Variants of a minibinder against a Clostridium LytTR family protein

The target was a LytTR family DNA-binding domain-containing protein from Clostridium, or possibly one domain of it.

Target sequence: MKIRLDIDSKLKDIFVDIRAPKLDKKVYEIMNLLEKERLEKLTAYRNSKIYLINIEDIYCFYTEARKVCLYTENESFYIKYTLLELEERLKGTSMIRASKGVIINMDKVLNFEQMFNGNLVVNFENGKKEYVSRRYLKNIKDYLNIGGN

Starting binder sequence: NKKRKKLNPNGKLLSPMSMSEVMDSLAYFQELSINLAKRRGVPTKEVKKQQKVLKKEVKKAFEKDPNADITIIFTIVKDKKTGEKIGVYIITVN

Computed backbone of the complex, before any changes:
């Protein structure tokens, strides 16, 4: 198997080109490895311990006491990323900025709630809720519409 | 659990909304509801039928009391008889 690396600043993202004489088991193994590399994990901290958290298990990133935190179904952790870094790294995923201090996982959303004296509320499957500020409503709409405004 | 005390706890505005603002917020919420229904594979025809009724009820409630405390939930539930997913609006007027 030959590997060629071609760095071109004109490309918008990584392009993977698999050229093979036939579609066989080895080609499928490479494709499966590439799909596995899309799964992201974050280093997180709780009670002086270090954890690797699967991004797909995260419900919400939020700020608290000048720290960036996340919660999963049952537990909370802090992390050493800013929300800006997270938003940029998680662009194109289900992770959507919902306010100045909150990023939500749209795959964990149970339902929406509109309070006409207030903001949009997102209810998660684990019973927790988060508020979407009016400035960020477009982000939710764009995600649900899959590329449309 | 302390998380809500550190965020805008209720998300409420300090002043009442005008009828125009209420109807604009409702229209936006209804669009989100349709998009969520589509993404979850829920038929939208019945959801849109509920939206016509919902619009009348919200307008009526706000006309009766411009300071009405209105909350609307759109949720997806499983029909017990057919097992199919359906979208449902729930309105609360306090």
């Amino acid at each position: 198997m030959k590997i060629r690396l071609d760095i071109d600043s004109k490309l918008k993202d990584i392009f993977v080109d698999i050229r093979a004489p036939k579609l066989d088991k080895k080609v499928y193994e490479i494709m499966n490895l590439l799909e596995k590399e899309r799964l992201e994990k974050l280093t997180a901290y709780r009670n002086s311990k270090i954890y690797l958290i699967n991004i797909e298990d995260i419900y919400c990133f939020y700020t608290e006491a000048r720290k960036v935190c996340l919660y999963t179904e049952n537990e909370s952790f802090y992390i050493k990323y800013t929300l800006l870094e997270l938003e940029e790294r998680l662009k194109g995923t289900s992770m959507i900025r919902a306010s100045k201090g909150v990023i939500i996982n749209m795959d964990k959303v149970l339902n929406f709630e509109q309070m006409f004296n207030g903001n949009l509320v997102v209810n998660f499957e684990n019973g927790k809720k988060e508020y979407v500020s009016r400035r960020y409503l477009k982000n939710i709409k764009d995600y649900l519409n899959i590329g449309g405004n | 659990n302390k998380k809500r005390k550190k965020l805008n706890p209720n998300g409420k505005l300090l002043s009442p909304m005008s009828m125009s603002e209420v109807m604009d917020s409702l229209a936006y919420f209804q669009e989100l509801s349709i998009n969520l229904a589509k993404r979850r594979g829920v038929p939208t025809k019945e959801v849109k039928k509920q939206q016509k009724v919902l619009k009348k009820e919200v307008k009526k409630a706000f006309e009766k009391d411009p300071n009405a405390d209105i909350t609307i939930i759109f949720t997806i539930v499983k029909d017990k008889k057919t097992g199919e997913k359906i979208g449902v609006y729930i309105i609360t007027v306090n």

Every structure and binding outcome described here came from a computer prediction, and none was measured.

1. The first candidate made the replacements K3->L + R39->Y in the starting binder. K3 had no lasting contact, while R39, on the first helix, leaned against and hydrogen-bonded to target Y143. Predicted binding was about the same, so the start remained the parent, meaning the best design so far. L3 reached target K129 and Y131, and Y39 hydrogen-bonded to target D107 and Y143, perhaps making up for the arginine.

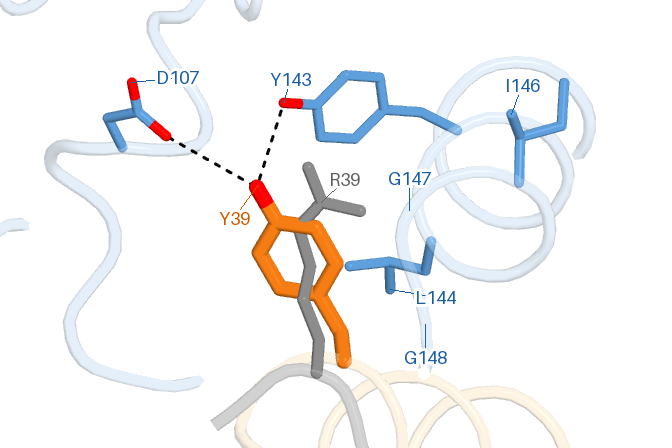
Binder R39->Y, with the old side chain gray, the new one orange, and target residues including D107, Y143 and L144 blue. In every panel, a dashed line is a polar contact in that particular model; the discussion ignores those that don't recur across predictions.

2. Next came N1->S + D69->L, both in binder loops. N1 had no regular partner, and D69 hydrogen-bonded to target N117. The computed consequence for complex formation was negligible, and the parent stayed. The bond to N117 disappeared while binder R4 found target Y62 and E130, so that bond may have been either dispensable or compensated.

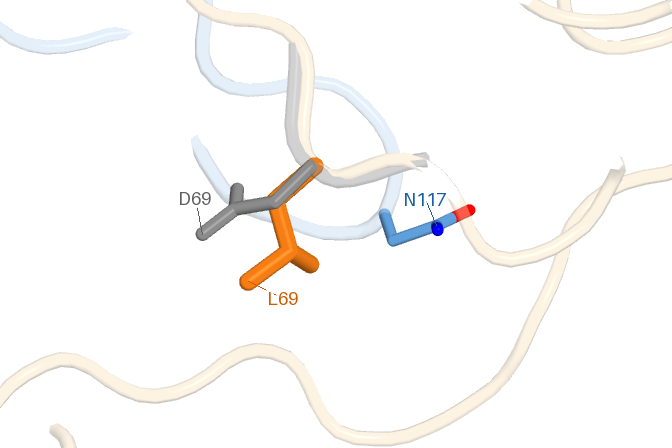
Binder D69->L beside target N117.

3. Y28->I replaced a first-helix tyrosine that lay against target L137 and K141 and hydrogen-bonded to the L137 backbone. It seemed to leave predicted affinity intact and was not kept. The isoleucine only grazed L137, while binder L32 gained target F112 and binder R39 gained target G147. The tyrosine was apparently not essential.

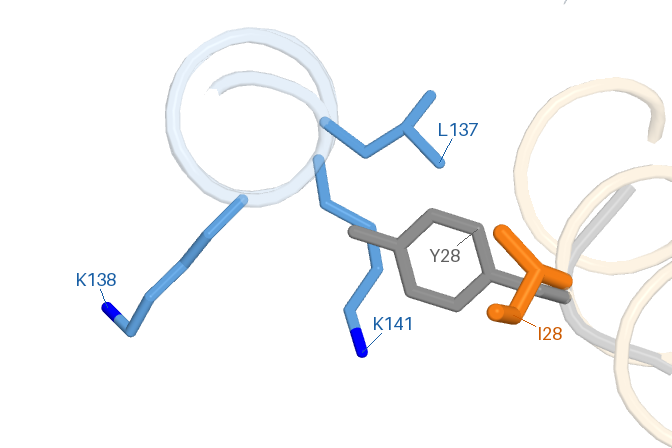
Binder Y28->I with target L137, K138 and K141.

4. K3->R changed a loop lysine that had no settled contact with the target. With this replacement, modelled affinity was preserved, and the parent stood. The arginine met target Y62 and formed a salt bridge with target E130. A charge pair made from a presumably mobile tail may have been worth little.

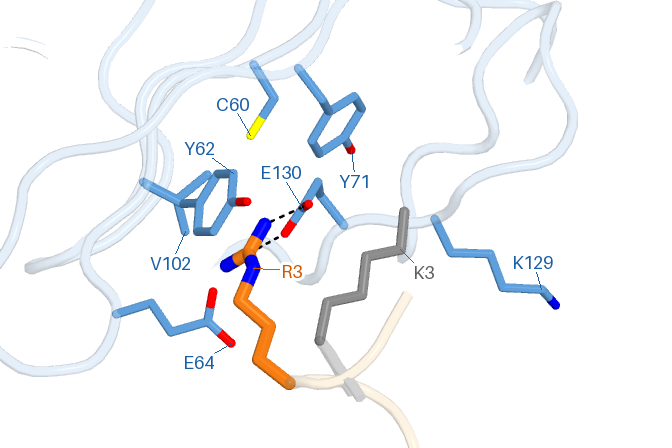
Binder K3->R among target residues including Y62, K129 and E130.

5. This candidate combined G11->Y + M17->V + I72->K. In the binder's loop, G11 brushed target N119 and M17 touched target F116. I72, on the first strand, also touched F116 and paired its backbone with target Q114. The set appeared to impair predicted binding severely and was dropped. No reliable bound arrangement emerged. Placing a charge against F116 was a plausible cause, although the other replacements could have contributed.

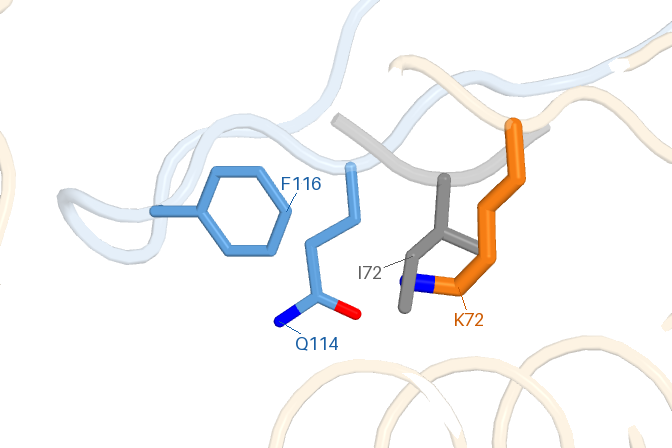
Binder I72->K with target Q114 and F116.

6. In P9->I + T75->Q, the loop proline had skimmed target Y131, and the strand threonine had rested on target N111 with a hydrogen bond. Here the replacements lowered computed binding and were discarded. I9 held no lasting contact, and Q75 hardly reached N111. The longer side chain may have fitted a close polar contact poorly, but it was not tested alone.

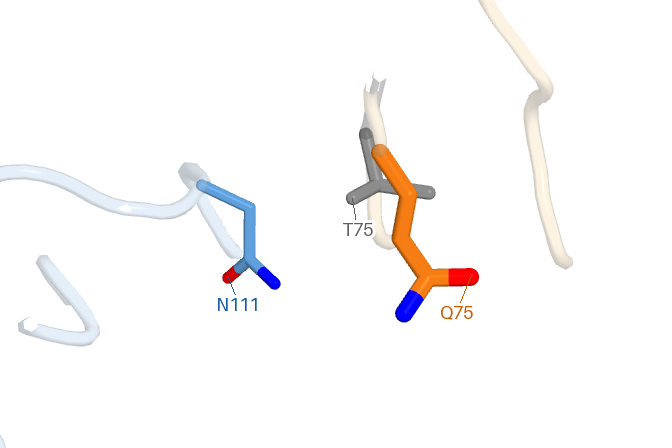
Binder T75->Q beside target N111.

7. R39->H + I70->V altered the helix arginine bonded to target Y143 and a strand isoleucine that met target F116 through both backbone and side chain. The predicted result was an improvement in binding, and this candidate became the parent. H39 lay against target Y143 and L144 without the former hydrogen bonds, V70 kept both kinds of contact, and binder L32 gained target F112. More compact side chains may have let the binder settle better, though neither replacement could be credited separately.

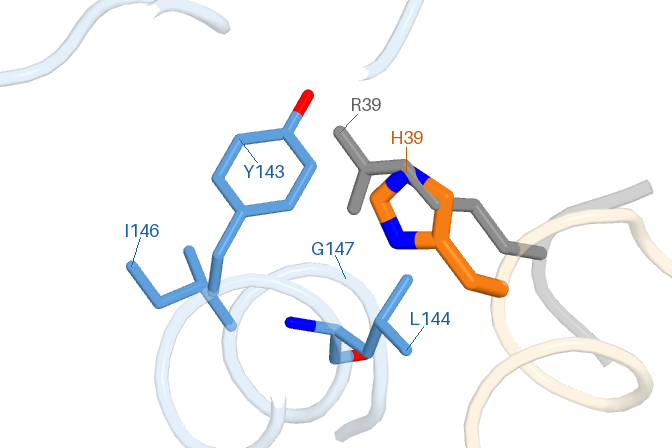
Binder R39->H with target Y143, L144, I146 and G147.

8. Then came K12->Y + R40->L + F74->I. Loop residue K12 touched target N117, helix residue R40 hydrogen-bonded to the backbone of target M106 and V109, and strand residue F74 paired its backbone with target F112. For complex formation, the prediction was a large loss, and the parent was retained. The binder could not be placed with confidence, and this candidate alone could not show which replacement was responsible.

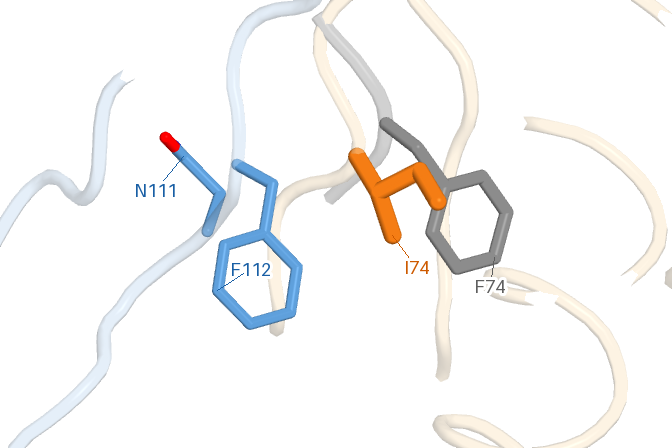
Binder F74->I with target N111 and F112.

9. F74->I was also made by itself, at the strand position paired with target F112. It seemed to diminish modelled affinity sharply and was rejected. Again there was no dependable complex, so this replacement sufficed for a loss like the previous one. A backbone bond does not explain a side-chain preference, but the ring may have supported the binder's fold or positioned its strand.

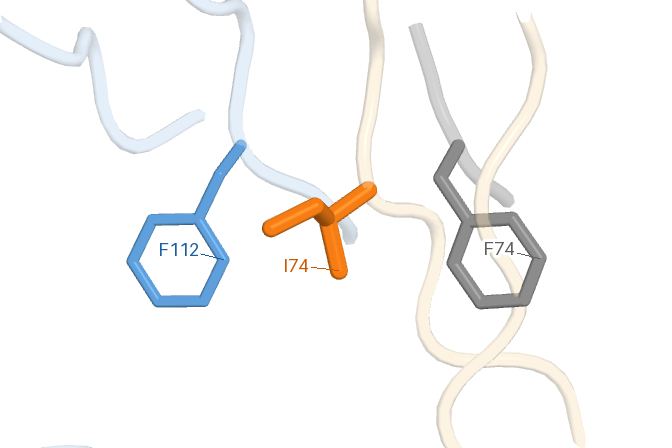
Binder F74->I beside target F112.

10. F29->L + F62->Y changed a residue on each of the binder's first two helices. F29 sat against target F112, E113, Q114 and L120, and F62 against target F116. Where these replacements were made, expected affinity fell steeply, and the parent stayed. L29 kept only Q114, binder Y62 made no stable contact, and backbone bonds to target F116 and N117 vanished. Both positions lost packing, so either could have loosened the interface.

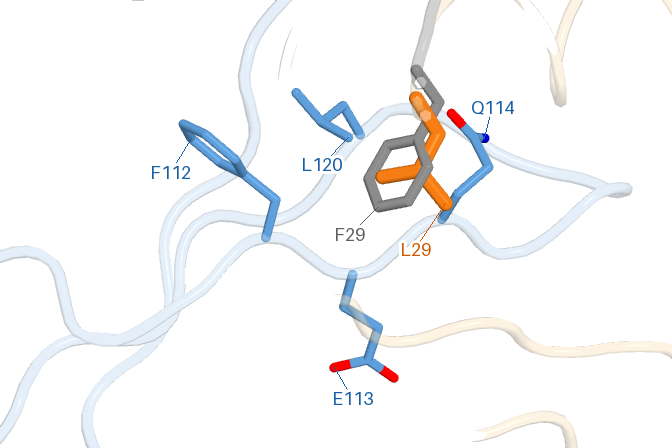
Binder F29->L with target F112, E113, Q114 and L120.

11. F74->M put a flexible, unbranched side chain at the strand position opposite target F112. It appeared to weaken predicted binding greatly and was not carried forward. No trustworthy placement of the binder was found. With methionine faring like isoleucine, hydrophobic character alone looked insufficient, and the size or flat shape of phenylalanine probably mattered.

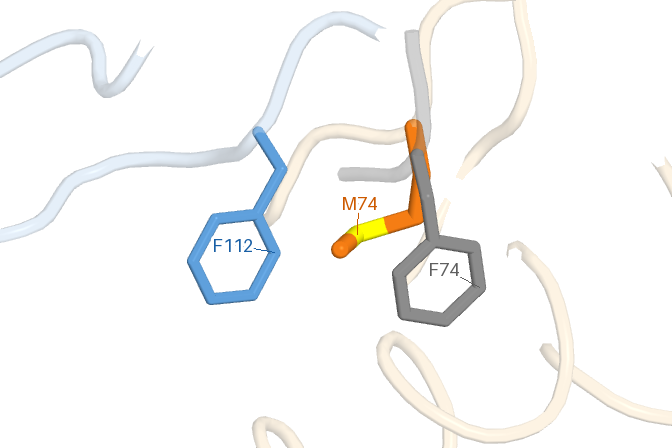
Binder F74->M beside target F112.

12. F29->H + T71->H replaced the helix ring lying across target F112, E113, Q114 and L120, and a strand threonine touching target E113. Here computed binding went down, and the parent remained. H29 kept F112 and Q114 and hydrogen-bonded to the F112 backbone, while H71 bonded to E113 and touched target M115. The new polar contacts apparently did not repay the loss of packing on L120 and of backbone bonds to target F116 and N117.

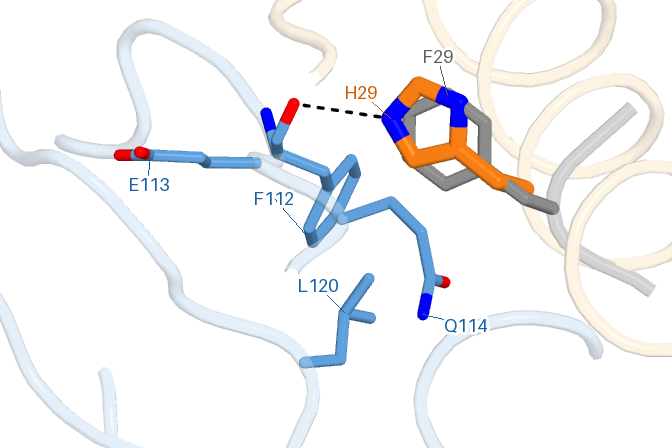
Binder F29->H with target F112, E113, Q114 and L120.

13. F29->N + D69->H changed the same ring, along with a loop aspartate that only brushed target N117 in this parent. The result was a large predicted loss of binding, and the candidate was set aside. N29 touched only target Q114, H69 had no regular partner, and binder K12 and L13 let go of N117. Since position 69 had tolerated an earlier change, the missing ring was the likelier cause.

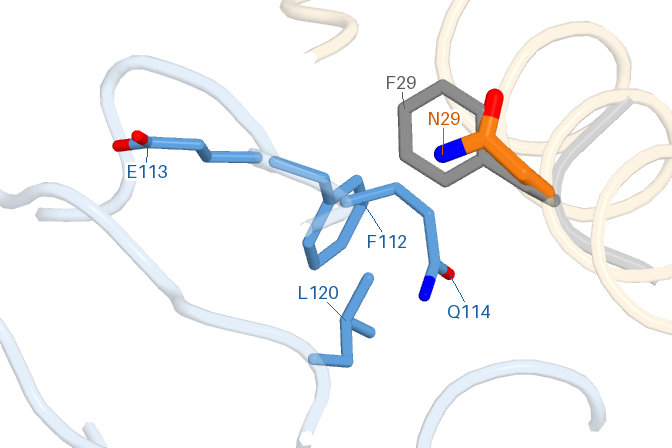
Binder F29->N with target F112, E113, Q114 and L120.

14. The next candidate carried S25->D + N35->L + I72->V. On the first helix, S25 touched target F116 and N35 touched target L144, while strand residue I72 met target Q114 and F116. The modelled effect on complex formation was a gain, making this the parent. D25 added a salt bridge to target R134, L35 spread across target K141, L144 and N145, and V72 preserved the strand contacts. Together, charge pairing and broader packing may have outweighed the loss of the K12 and L13 contacts with target N117 and of the Y28 hydrogen bond.

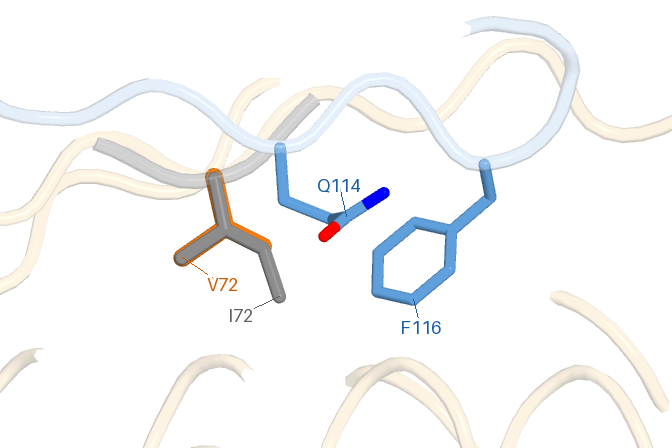
Binder I72->V with target Q114 and F116.

15. D25->M + F62->L replaced two helix residues touching target F116, of which D25 also paired with target R134. The combination seemed to leave expected affinity unchanged and was not adopted. The salt bridge and the contact from position 62 were gone, but M25 lay against target Q114 and F116, and binder V70 regained a backbone bond with F116. These gains and losses may have cancelled.

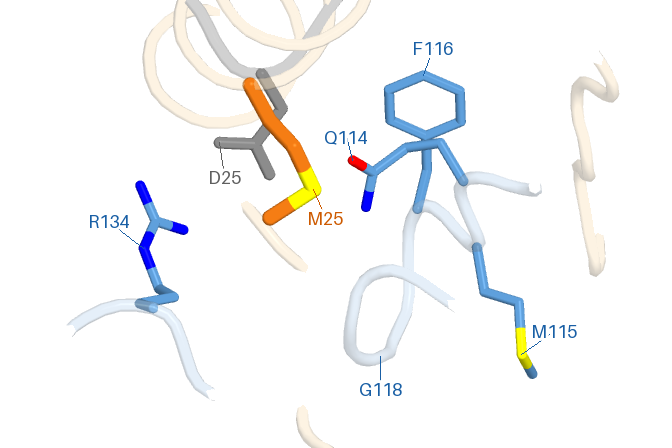
Binder D25->M among target residues including Q114, F116 and R134.

16. E31->L replaced a first-helix glutamate that rested on target K141 and formed a salt bridge with it. With this single replacement, predicted affinity climbed, and the candidate became the parent. L31 still lay against K141, without the charge pair. Lysine has a long hydrocarbon stem, and covering it may have been worth more than a salt bridge competing with water. Leucine may also have steadied the helix.

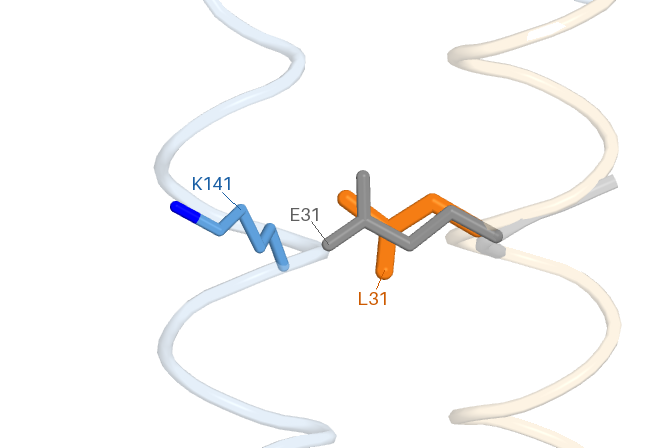
Binder E31->L beside target K141.

17. V22->F + K38->W + F74->L followed. On the first helix, V22 touched target F116 and K38 grazed target G148, while F74 paired with target F112. The set appeared to impair computed binding badly and was dropped. F22 reached target Q114 and F116, and W38 met target N145 and G148, but L74 made its backbone bond to target N111 instead, and binder L26, V58 and F62 all lost F116. Removing F74 was a likely cause given the earlier candidates, and crowding by F22 may have added to it.

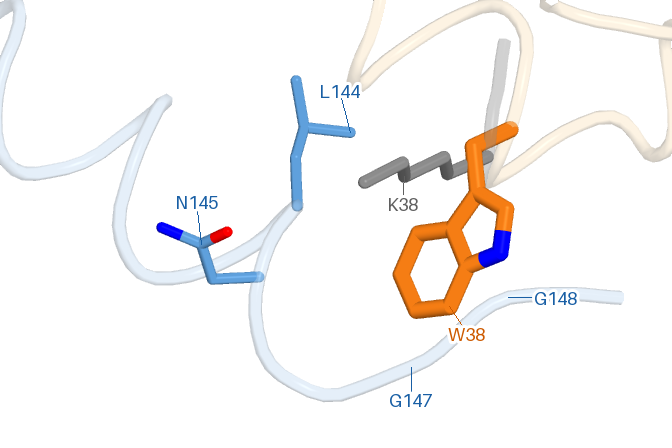
Binder K38->W with target L144, N145, G147 and G148.

18. In L13->K + V22->I, the loop leucine had no persistent contact in this parent, and the helix valine touched target F116. Here predicted binding held steady, and the parent was kept. K13 found no lasting partner, I22 still touched F116, and binder R4 picked up target Y62. Position 22 apparently had room for a slightly larger aliphatic side chain.

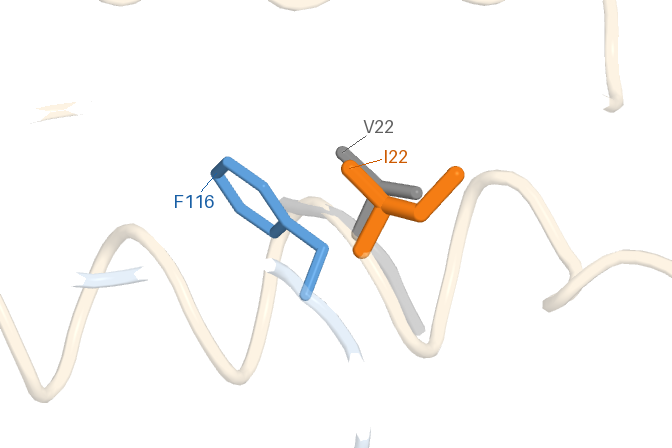
Binder V22->I beside target F116.

The best design overall was candidate 16, which carried S25->D + E31->L + N35->L + R39->H + I70->V + I72->V relative to the start. Its predicted binding was far better than that of the starting binder, and its interface was modelled with confidence.

Final binder sequence: NKKRKKLNPNGKLLSPMSMSEVMDDLAYFQLLSILLAKHRGVPTKEVKKQQKVLKKEVKKAFEKDPNADVTVIFTIVKDKKTGEKIGVYIITVN

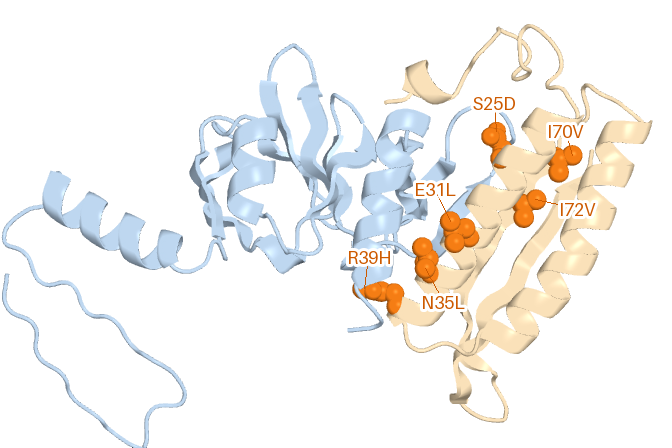
The whole final complex, with the target pale blue, the binder pale orange, and side chains that differ from the start as orange spheres.

Taken together, the predictions favored a binder that paired a strand with the target and surrounded target F116 with mostly nonpolar side chains. Binder V72 and F74 made the backbone bonds to target Q114 and F112, while binder M17, V22, L26, V58, F62, V70 and V72 gathered around F116. Phenylalanine was preferred at binder position 74, where single replacements showed its importance, and probably at 29, which was only changed alongside other positions.

Along the first helix, the predictions favored leucine at 31 against target K141. As parts of combined replacements, they also favored leucine at 35 and histidine at 39 near target L144, aspartate at 25 opposite target R134, and valines at strand positions 70 and 72.

The predictions argued against giving up F74 or F29 and, less certainly, against a charge at binder position 72, a bulky ring at 22 or glutamine at 75. Extra contacts from the binder's amino-terminal tail brought no evident computed benefit.